# Substitutions in a minibinder against a Paenibacillus polymer-forming cytoskeletal protein

The starting design was a 65-residue minibinder directed at a polymer-forming cytoskeletal protein from Paenibacillus. All structures and binding outcomes here were predicted computationally, not measured.

Target sequence: MFKSKNNPMNPNTTDTLIGEGTIFEGTIKSSATIRIEGTITGSIECSGDVMIGEKGNVKCNISARDVVLAGKLHGDVTTKGKIVIASTGQLYGNVSTPSFTIQEGGIFHGISTMHTKNSQESTTPIQTSSNIASNQ

Starting binder: SNSFIHFQSKGKPISMTAEVDENGDVVFYITINGKDYVVRFPYDEDDVYYYIEFSKDGLTIKRIN

Predicted structure:
């Protein structure tokens, strides 16, 4: 067997690939990794990972474990793990995720829902209008 | 209440990671020109929403209640 990792990893076991030049409208459901290099409109319901490549142009609401965005996405994203907007990625829409990362060059314009838990301690006393201006 | 944070990049890269820590605080890790900044918003019993605008021109984070 071998490889298993489990990784999710074993990213080499992508079960669905939507290639450049494909235009799809509808709902995609999967329990494994979906890689998108084409155009999709509709919704994506995945219990695994979704990777949108630089050529991907997606207008979908997405539910997934992890999402990596290097192309363009218009729509709402819900992840159980994380979302990463790579340096070429553009996201216009709302995100609900316990963790998201935007790499330099990426674009995000929208609302992020961050679920808070219970006990807490406030360590940011000057929160109402904090401006750590660039180049100061 | 409103919380507002604005970073402006003048040709220097910005990157960001946001996550909810084990205490329920929302923490933003921001890197500008190789230097790291940490901005922490205190726990709230309700879900907390952040409007975020991130581009080469800057980063704006606004907490919405």
């Amino acid at each position: 067997m071998f490889k298993s990792k489990n990784n999710p990893m074993n990213p080499n076991t992508t079960d669905t690939l939507i290639g450049e030049g494909t235009i799809f409208e509808g709902t995609i459901k999967s329990s494994a990794t979906i890689r998108i290099e084409g155009t999709i409109t509709g919704s994506i319901e995945c219990s695994g990972d979704v990777m949108i490549g630089e050529k991907g142009n997606v207008k979908c609401n997405i539910s997934a474990r992890d999402v990596v965005l290097a192309g363009k996405l218009h729509g709402d994203v819900t992840t159980k793990g994380k979302i990463v907007i790579a340096s070429t990625g553009q996201l216009y829409g709302n995100v609900s995720t316990p963790s998201f990362t935007i790499q330099e060059g990426g674009i995000f314009h929208g609302i992020s829902t961050m679920h808070t838990k219970n006990s807490q301690e406030s360590t940011t006393p000057i929160q109402t209008s904090s401006n750590i201006a660039s180049n100061q | 209440s409103n919380s507002f944070i604005h970073f402006q990049s003048k040709g220097k890269p910005i990157s960001m990671t946001a996550e909810v820590d084990e205490n329920g605080d929302v923490v933003f890790y921001i890197t500008i020109n190789g230097k790291d900044y940490v901005v922490r918003f205190p726990y709230d019993e309700d879900d907390v929403y952040y409007y975020i605008e991130f581009s080469k021109d800057g980063l704006t984070i606004k907490r919405i209640n």

The binder sat against the target's 98–116 segment. Its second strand made backbone hydrogen bonds through M16, A18 and V20 to target I102, F100 and P98. On its fifth strand, Y50 bonded to the target S112 backbone, while I52 and F54 packed against target F100, I102, G106 and F108.

Each variant was built on and compared with the reference, the best design up to that point.

## D46N

The D46N variant was predicted to be detrimental. Binder D46, in a loop, had only grazed target T116. The neutral amide gave no reliable pose, leaving the loss unexplained.

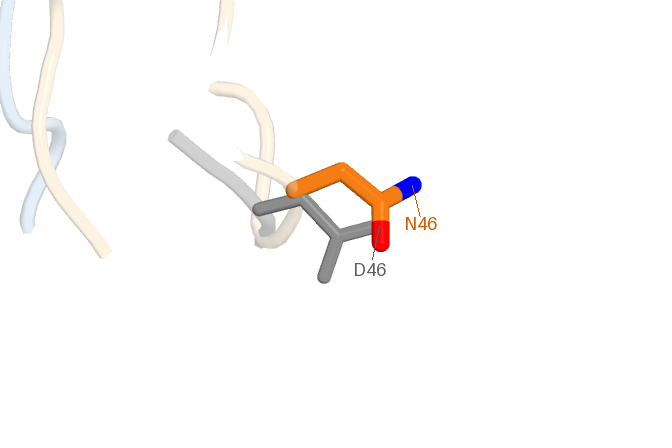
D46N on the earlier pose, with the old side chain gray, the new one orange and no target residue (blue in close-ups) near enough to draw. Dashes in these pictures mark polar contacts in a single prediction; some don't hold up in repeat predictions, and the text doesn't count them.

## Y51F

With Y51F, the binder was a weaker predicted hit than the reference. Y51, on the fifth strand, had lightly brushed target H109, G110 and I111. Its hydroxyl may have helped, but the variant's pose was too uncertain to tell.

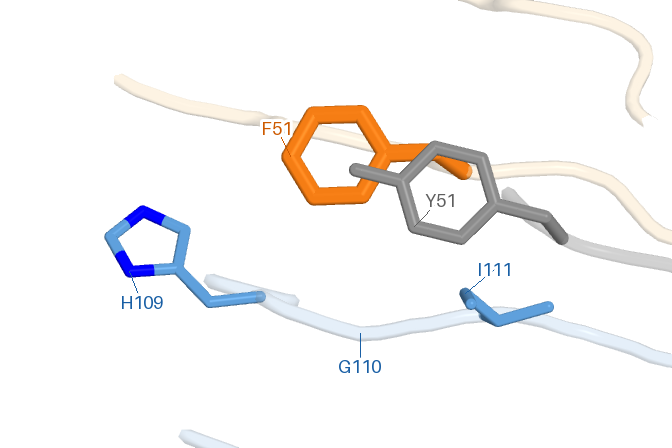
Y51F with target H109, G110 and I111.

## K10L

The K10L variant was expected to bind about as strongly as the reference. The binder's loop lysine had no persistent target contact, and the leucine variant could not be placed with confidence.

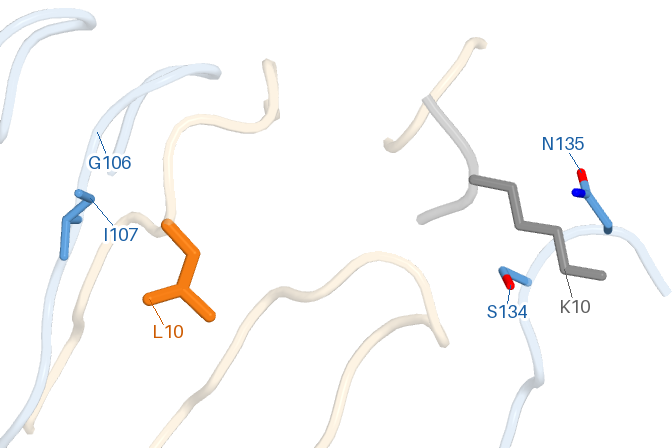
K10L on the earlier pose, with target G106, I107, S134 and N135.

## D44S

D44S also came out about level in predicted binding. The binder's loop aspartate had only skimmed target T116, and serine gave no dependable pose to compare.

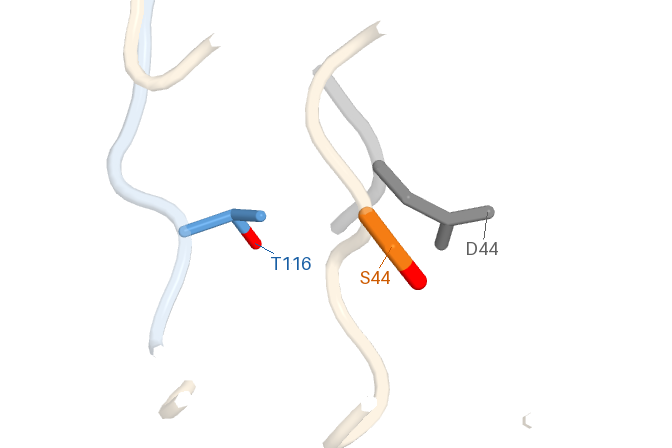
D44S on the earlier pose, with target T116.

## N33D

N33D was a large predicted improvement and became the reference. Neither residue at this binder loop position held a target contact. Elsewhere, binder M16 and T17 stopped packing on target F100 and T101, and binder V48 lost its backbone bond to target M114. These losses did not explain the gain, so the added negative charge may have acted indirectly.

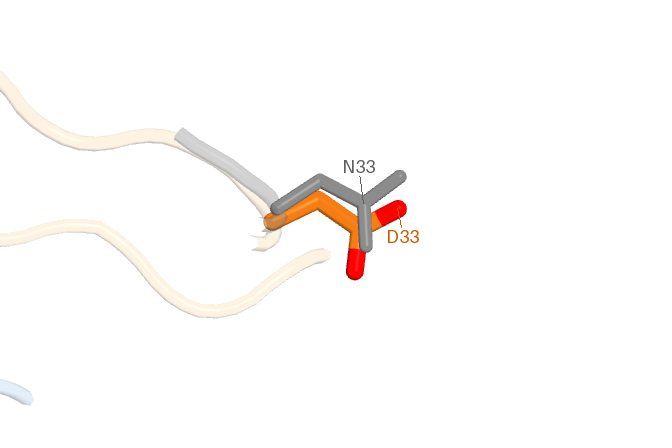
N33D, with no target residue near enough to draw.

## A18L

The model suggested that A18L left affinity far lower. Binder A18, on the second strand, had bonded to the target F100 backbone and packed on target M114. Leucine kept both and added packing on F100, but the pose shifted and binder V20 lost its packing on target H115. The site probably lacked room for the larger side chain.

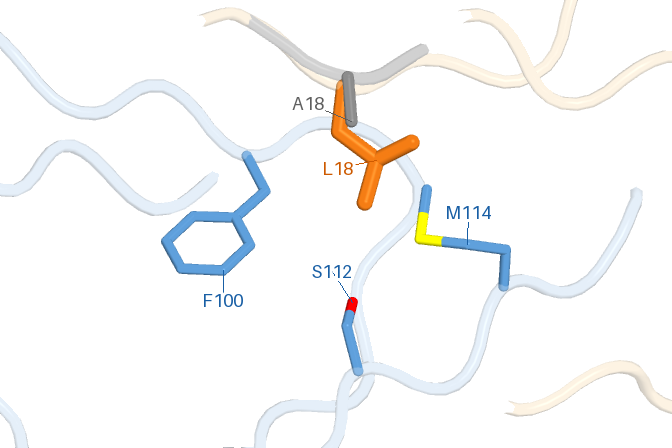
A18L with target F100, S112 and M114.

## V20Y

The V20Y variant was judged strongly detrimental to predicted binding. Binder V20 had packed on target M114, H115 and T116. Tyrosine packed there too and hydrogen-bonded to their backbone, but the pose moved and the backbone bond to target P98 disappeared. The ring's new contacts apparently came at the expense of strand pairing.

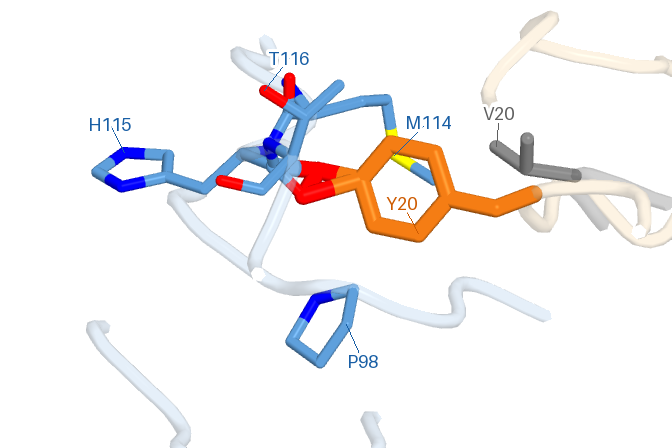
V20Y with target P98, M114, H115 and T116.

## F54N

The binder with F54N was a far weaker predicted hit. Its F54 had packed on target I102 and G106 and bonded to the target F108 backbone. Asparagine held none of these, and the binder rearranged, bringing its N-terminal residues onto target I111, T113 and M114. A small polar group seemed unable to anchor this hydrophobic site.

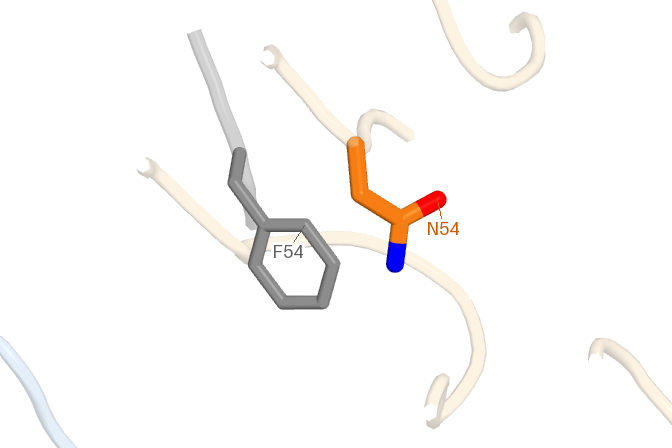
F54N, with no target residue near enough to draw.

## Y50T

Y50T was expected to bind less strongly. Threonine preserved binder Y50's backbone bond to target S112 but lost its packing on target M114, and the pose shifted. The shorter side chain probably could not cover the methionine.

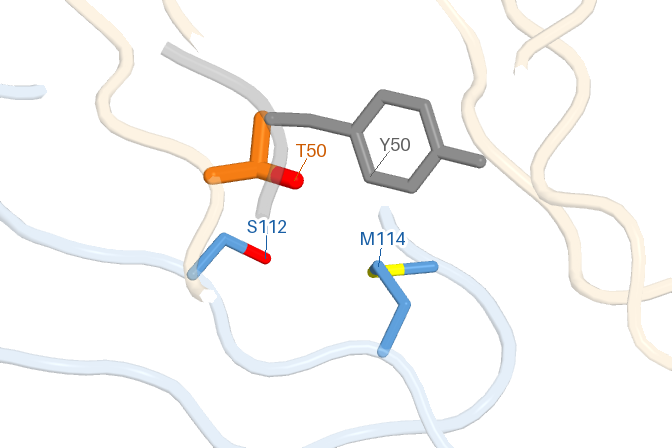
Y50T with target S112 and M114.

## F54Y

F54Y made predicted binding much worse. With no trustworthy pose, the fate of binder F54's contacts with target I102, G106 and F108 was unclear. The added hydroxyl may have been too bulky or too polar for the site.

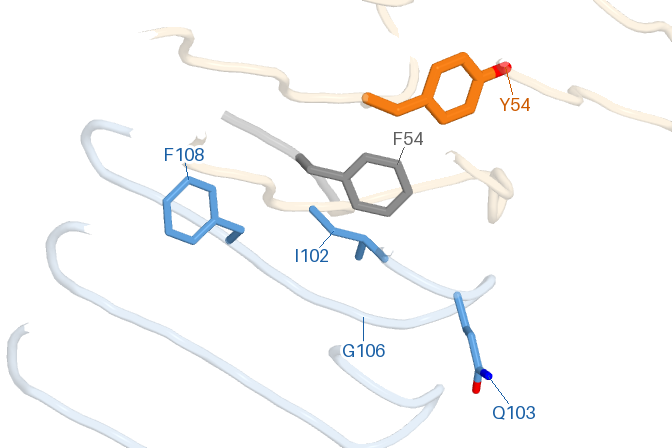
F54Y on the earlier pose, with target I102, Q103, G106 and F108.

## D47N

D47N was a predicted regression. In the reference, binder loop residue D47 had no lasting target contact, and asparagine merely grazed target T113 in a shifted pose. Losing the negative charge may have mattered, but the contacts offered no explanation.

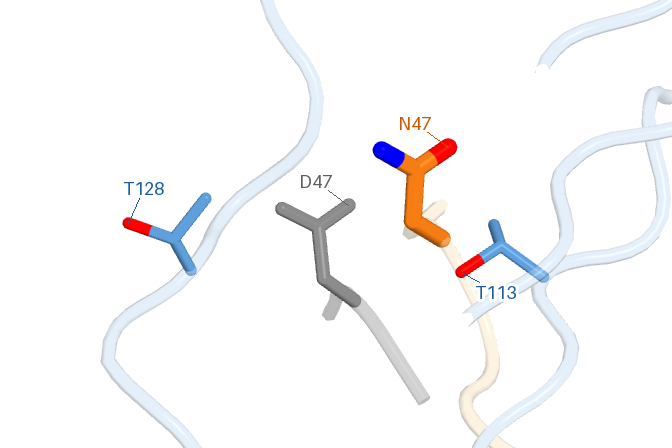
D47N with target T113 and T128.

## I5L

The model put affinity higher with I5L, which joined N33D in the reference. Neither side chain at this first-strand position steadily touched the target. The pose shifted and binder V20 gained packing on target P98, so the change in branching may have subtly reseated the binder.

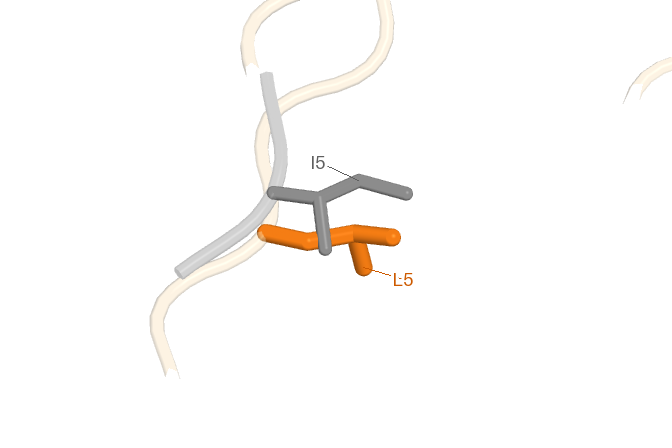
I5L, with no target residue near enough to draw.

## I52Y

The predicted verdict on I52Y was strongly detrimental. Binder I52 had packed on target F108 and bonded to the target G110 backbone. Tyrosine kept both, reached target F100 and hydrogen-bonded to target S112. However, the pose shifted and binder A18 came off target M114, suggesting that the ring crowded the interface.

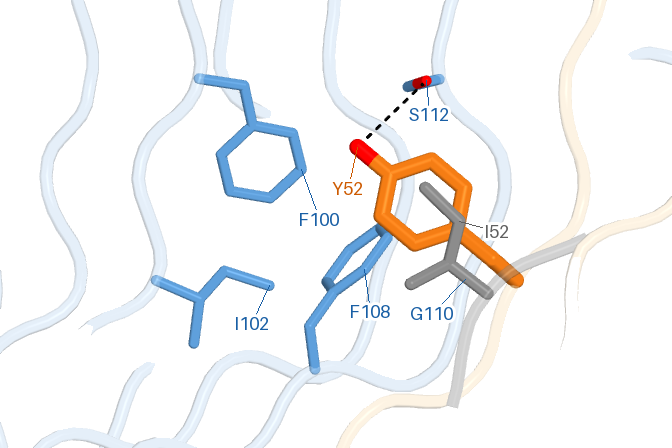
I52Y with target F100, I102, F108, G110 and S112.

## E53D

With E53D, the binder was a comparable predicted hit. Its fifth-strand glutamate had packed on target H109, whereas the shorter aspartate only brushed H109 and F108. That packing appeared dispensable, at least with the charge preserved.

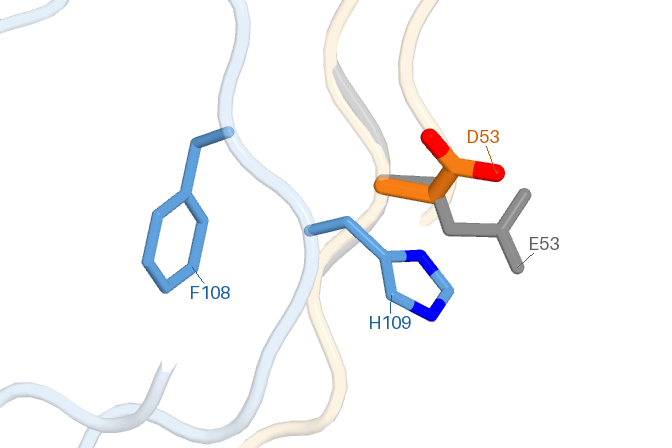
E53D with target F108 and H109.

## F54L

F54L was expected to bind less strongly, though the drop was smaller than with asparagine or tyrosine. Leucine retained the binder's packing on target I102 and backbone bond to target F108, but lost target G106. It probably supplied the right hydrophobic character without the ring's reach.

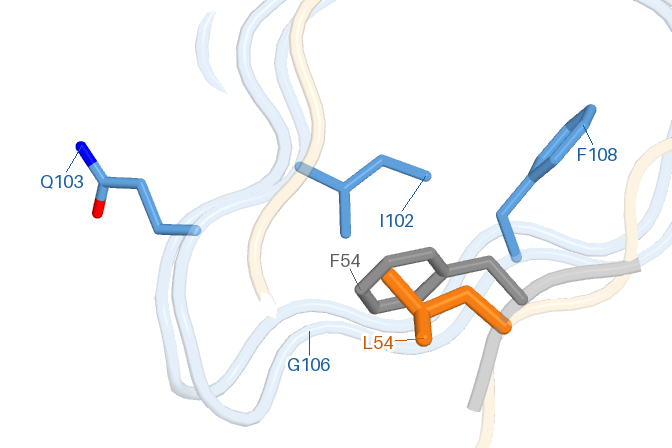
F54L with target I102, Q103, G106 and F108.

## Y49A

Y49A left predicted binding about the same. Binder Y49 had packed on target I111, T113 and I126, while alanine made only glancing contacts. In the shifted pose, binder I64 picked up target I111, which may have compensated.

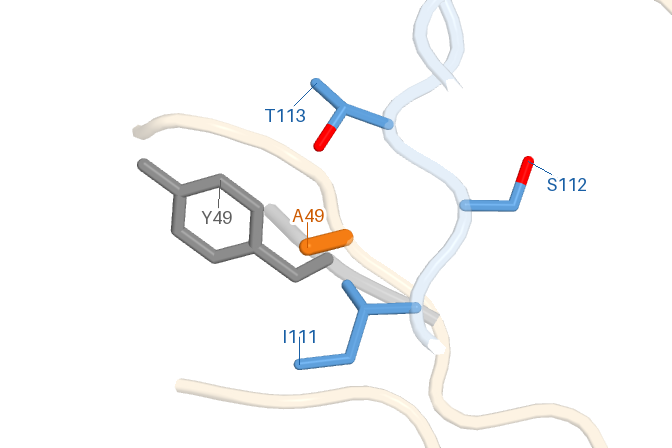
Y49A with target I111, S112 and T113.

## I52D

I52D was a large predicted regression. Aspartate lost binder I52's contacts with target F108 and G110, and binder Y50 came away from target S112 and M114 as the binder's N-terminus took its place. Burying a charge beside the target's phenylalanines was probably too costly.

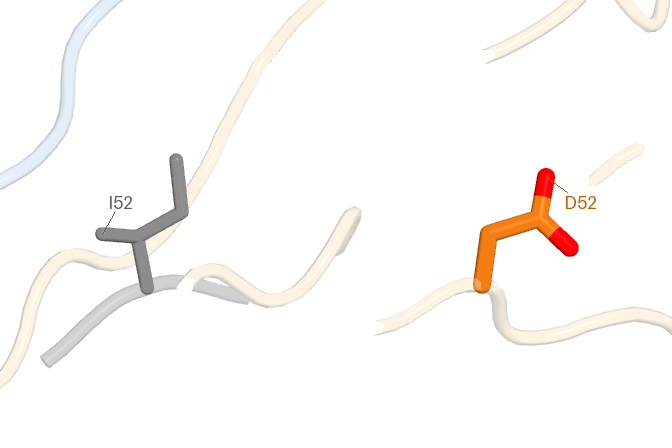
I52D, with no target residue near enough to draw.

## N65L

The model left affinity roughly where it was with N65L. The pose moved, but neither side chain at the binder's C-terminus made sustained target contact, consistent with a peripheral position.

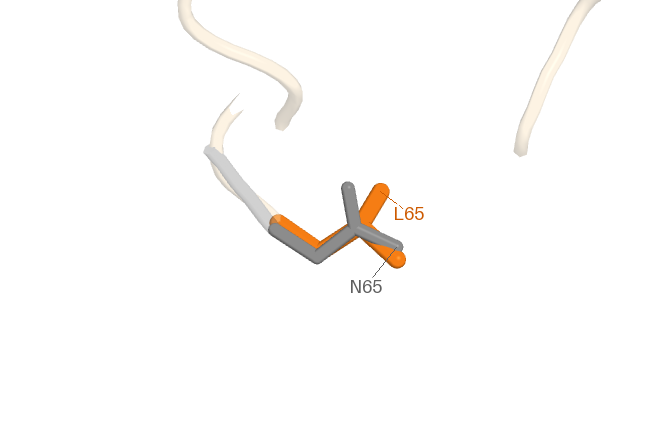
N65L, with no target residue near enough to draw.

## I52L

I52L was judged inconsequential for predicted binding. Leucine kept the binder's contacts with target F108 and G110 and added packing on target F100, while binder V20 stopped packing on target P98. An aliphatic side chain of the same size seemed to fit equally well.

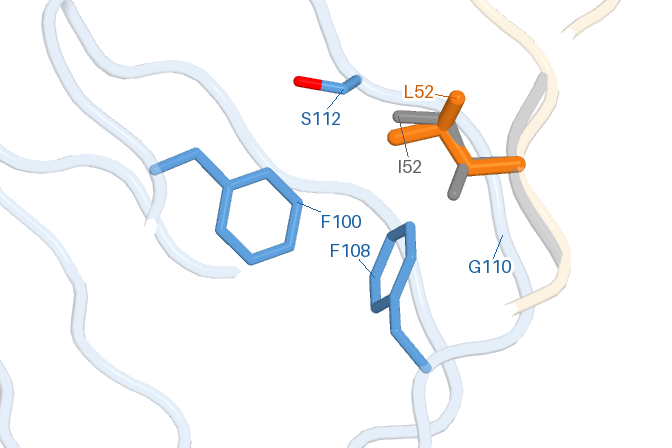
I52L with target F100, F108, G110 and S112.

## The final design and what the target wants

The best design carried I5L+N33D. It was predicted to bind far better than the start, with a confidently modelled interface.

Final binder: SNSFLHFQSKGKPISMTAEVDENGDVVFYITIDGKDYVVRFPYDEDDVYYYIEFSKDGLTIKRIN

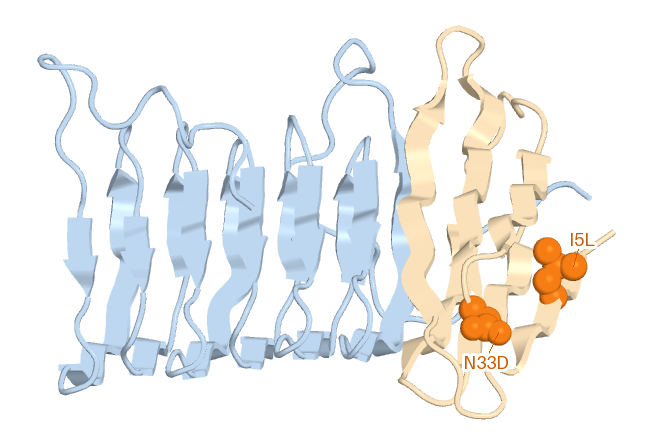
The final complex, with the target pale blue, the binder pale orange and the I5L+N33D side chains as orange spheres.

The predictions favored a binder that paired with both target strands, through binder M16, A18 and V20 on one side and Y50, I52 and F54 on the other. Close fit seemed to matter most: small alanine at binder position 18, compact valine at 20, tyrosine at 50 to cover target M114, isoleucine or leucine at 52 against target F108, and phenylalanine at 54 against target I102 and G106. Binder Y51, which hydrogen-bonded to target H109 in the final model, was preferred to phenylalanine when tested in the starting design.

Binder positions 49 and 53 tolerated smaller residues. Away from the contact surface, the predictions favored leucine at 5 and aspartate over asparagine at 33, 46 and 47, although removing the charge at 44 made little difference. They disfavored extra bulk at 18, 20 and 52, even when it added contacts, as well as polar groups at 52 and 54.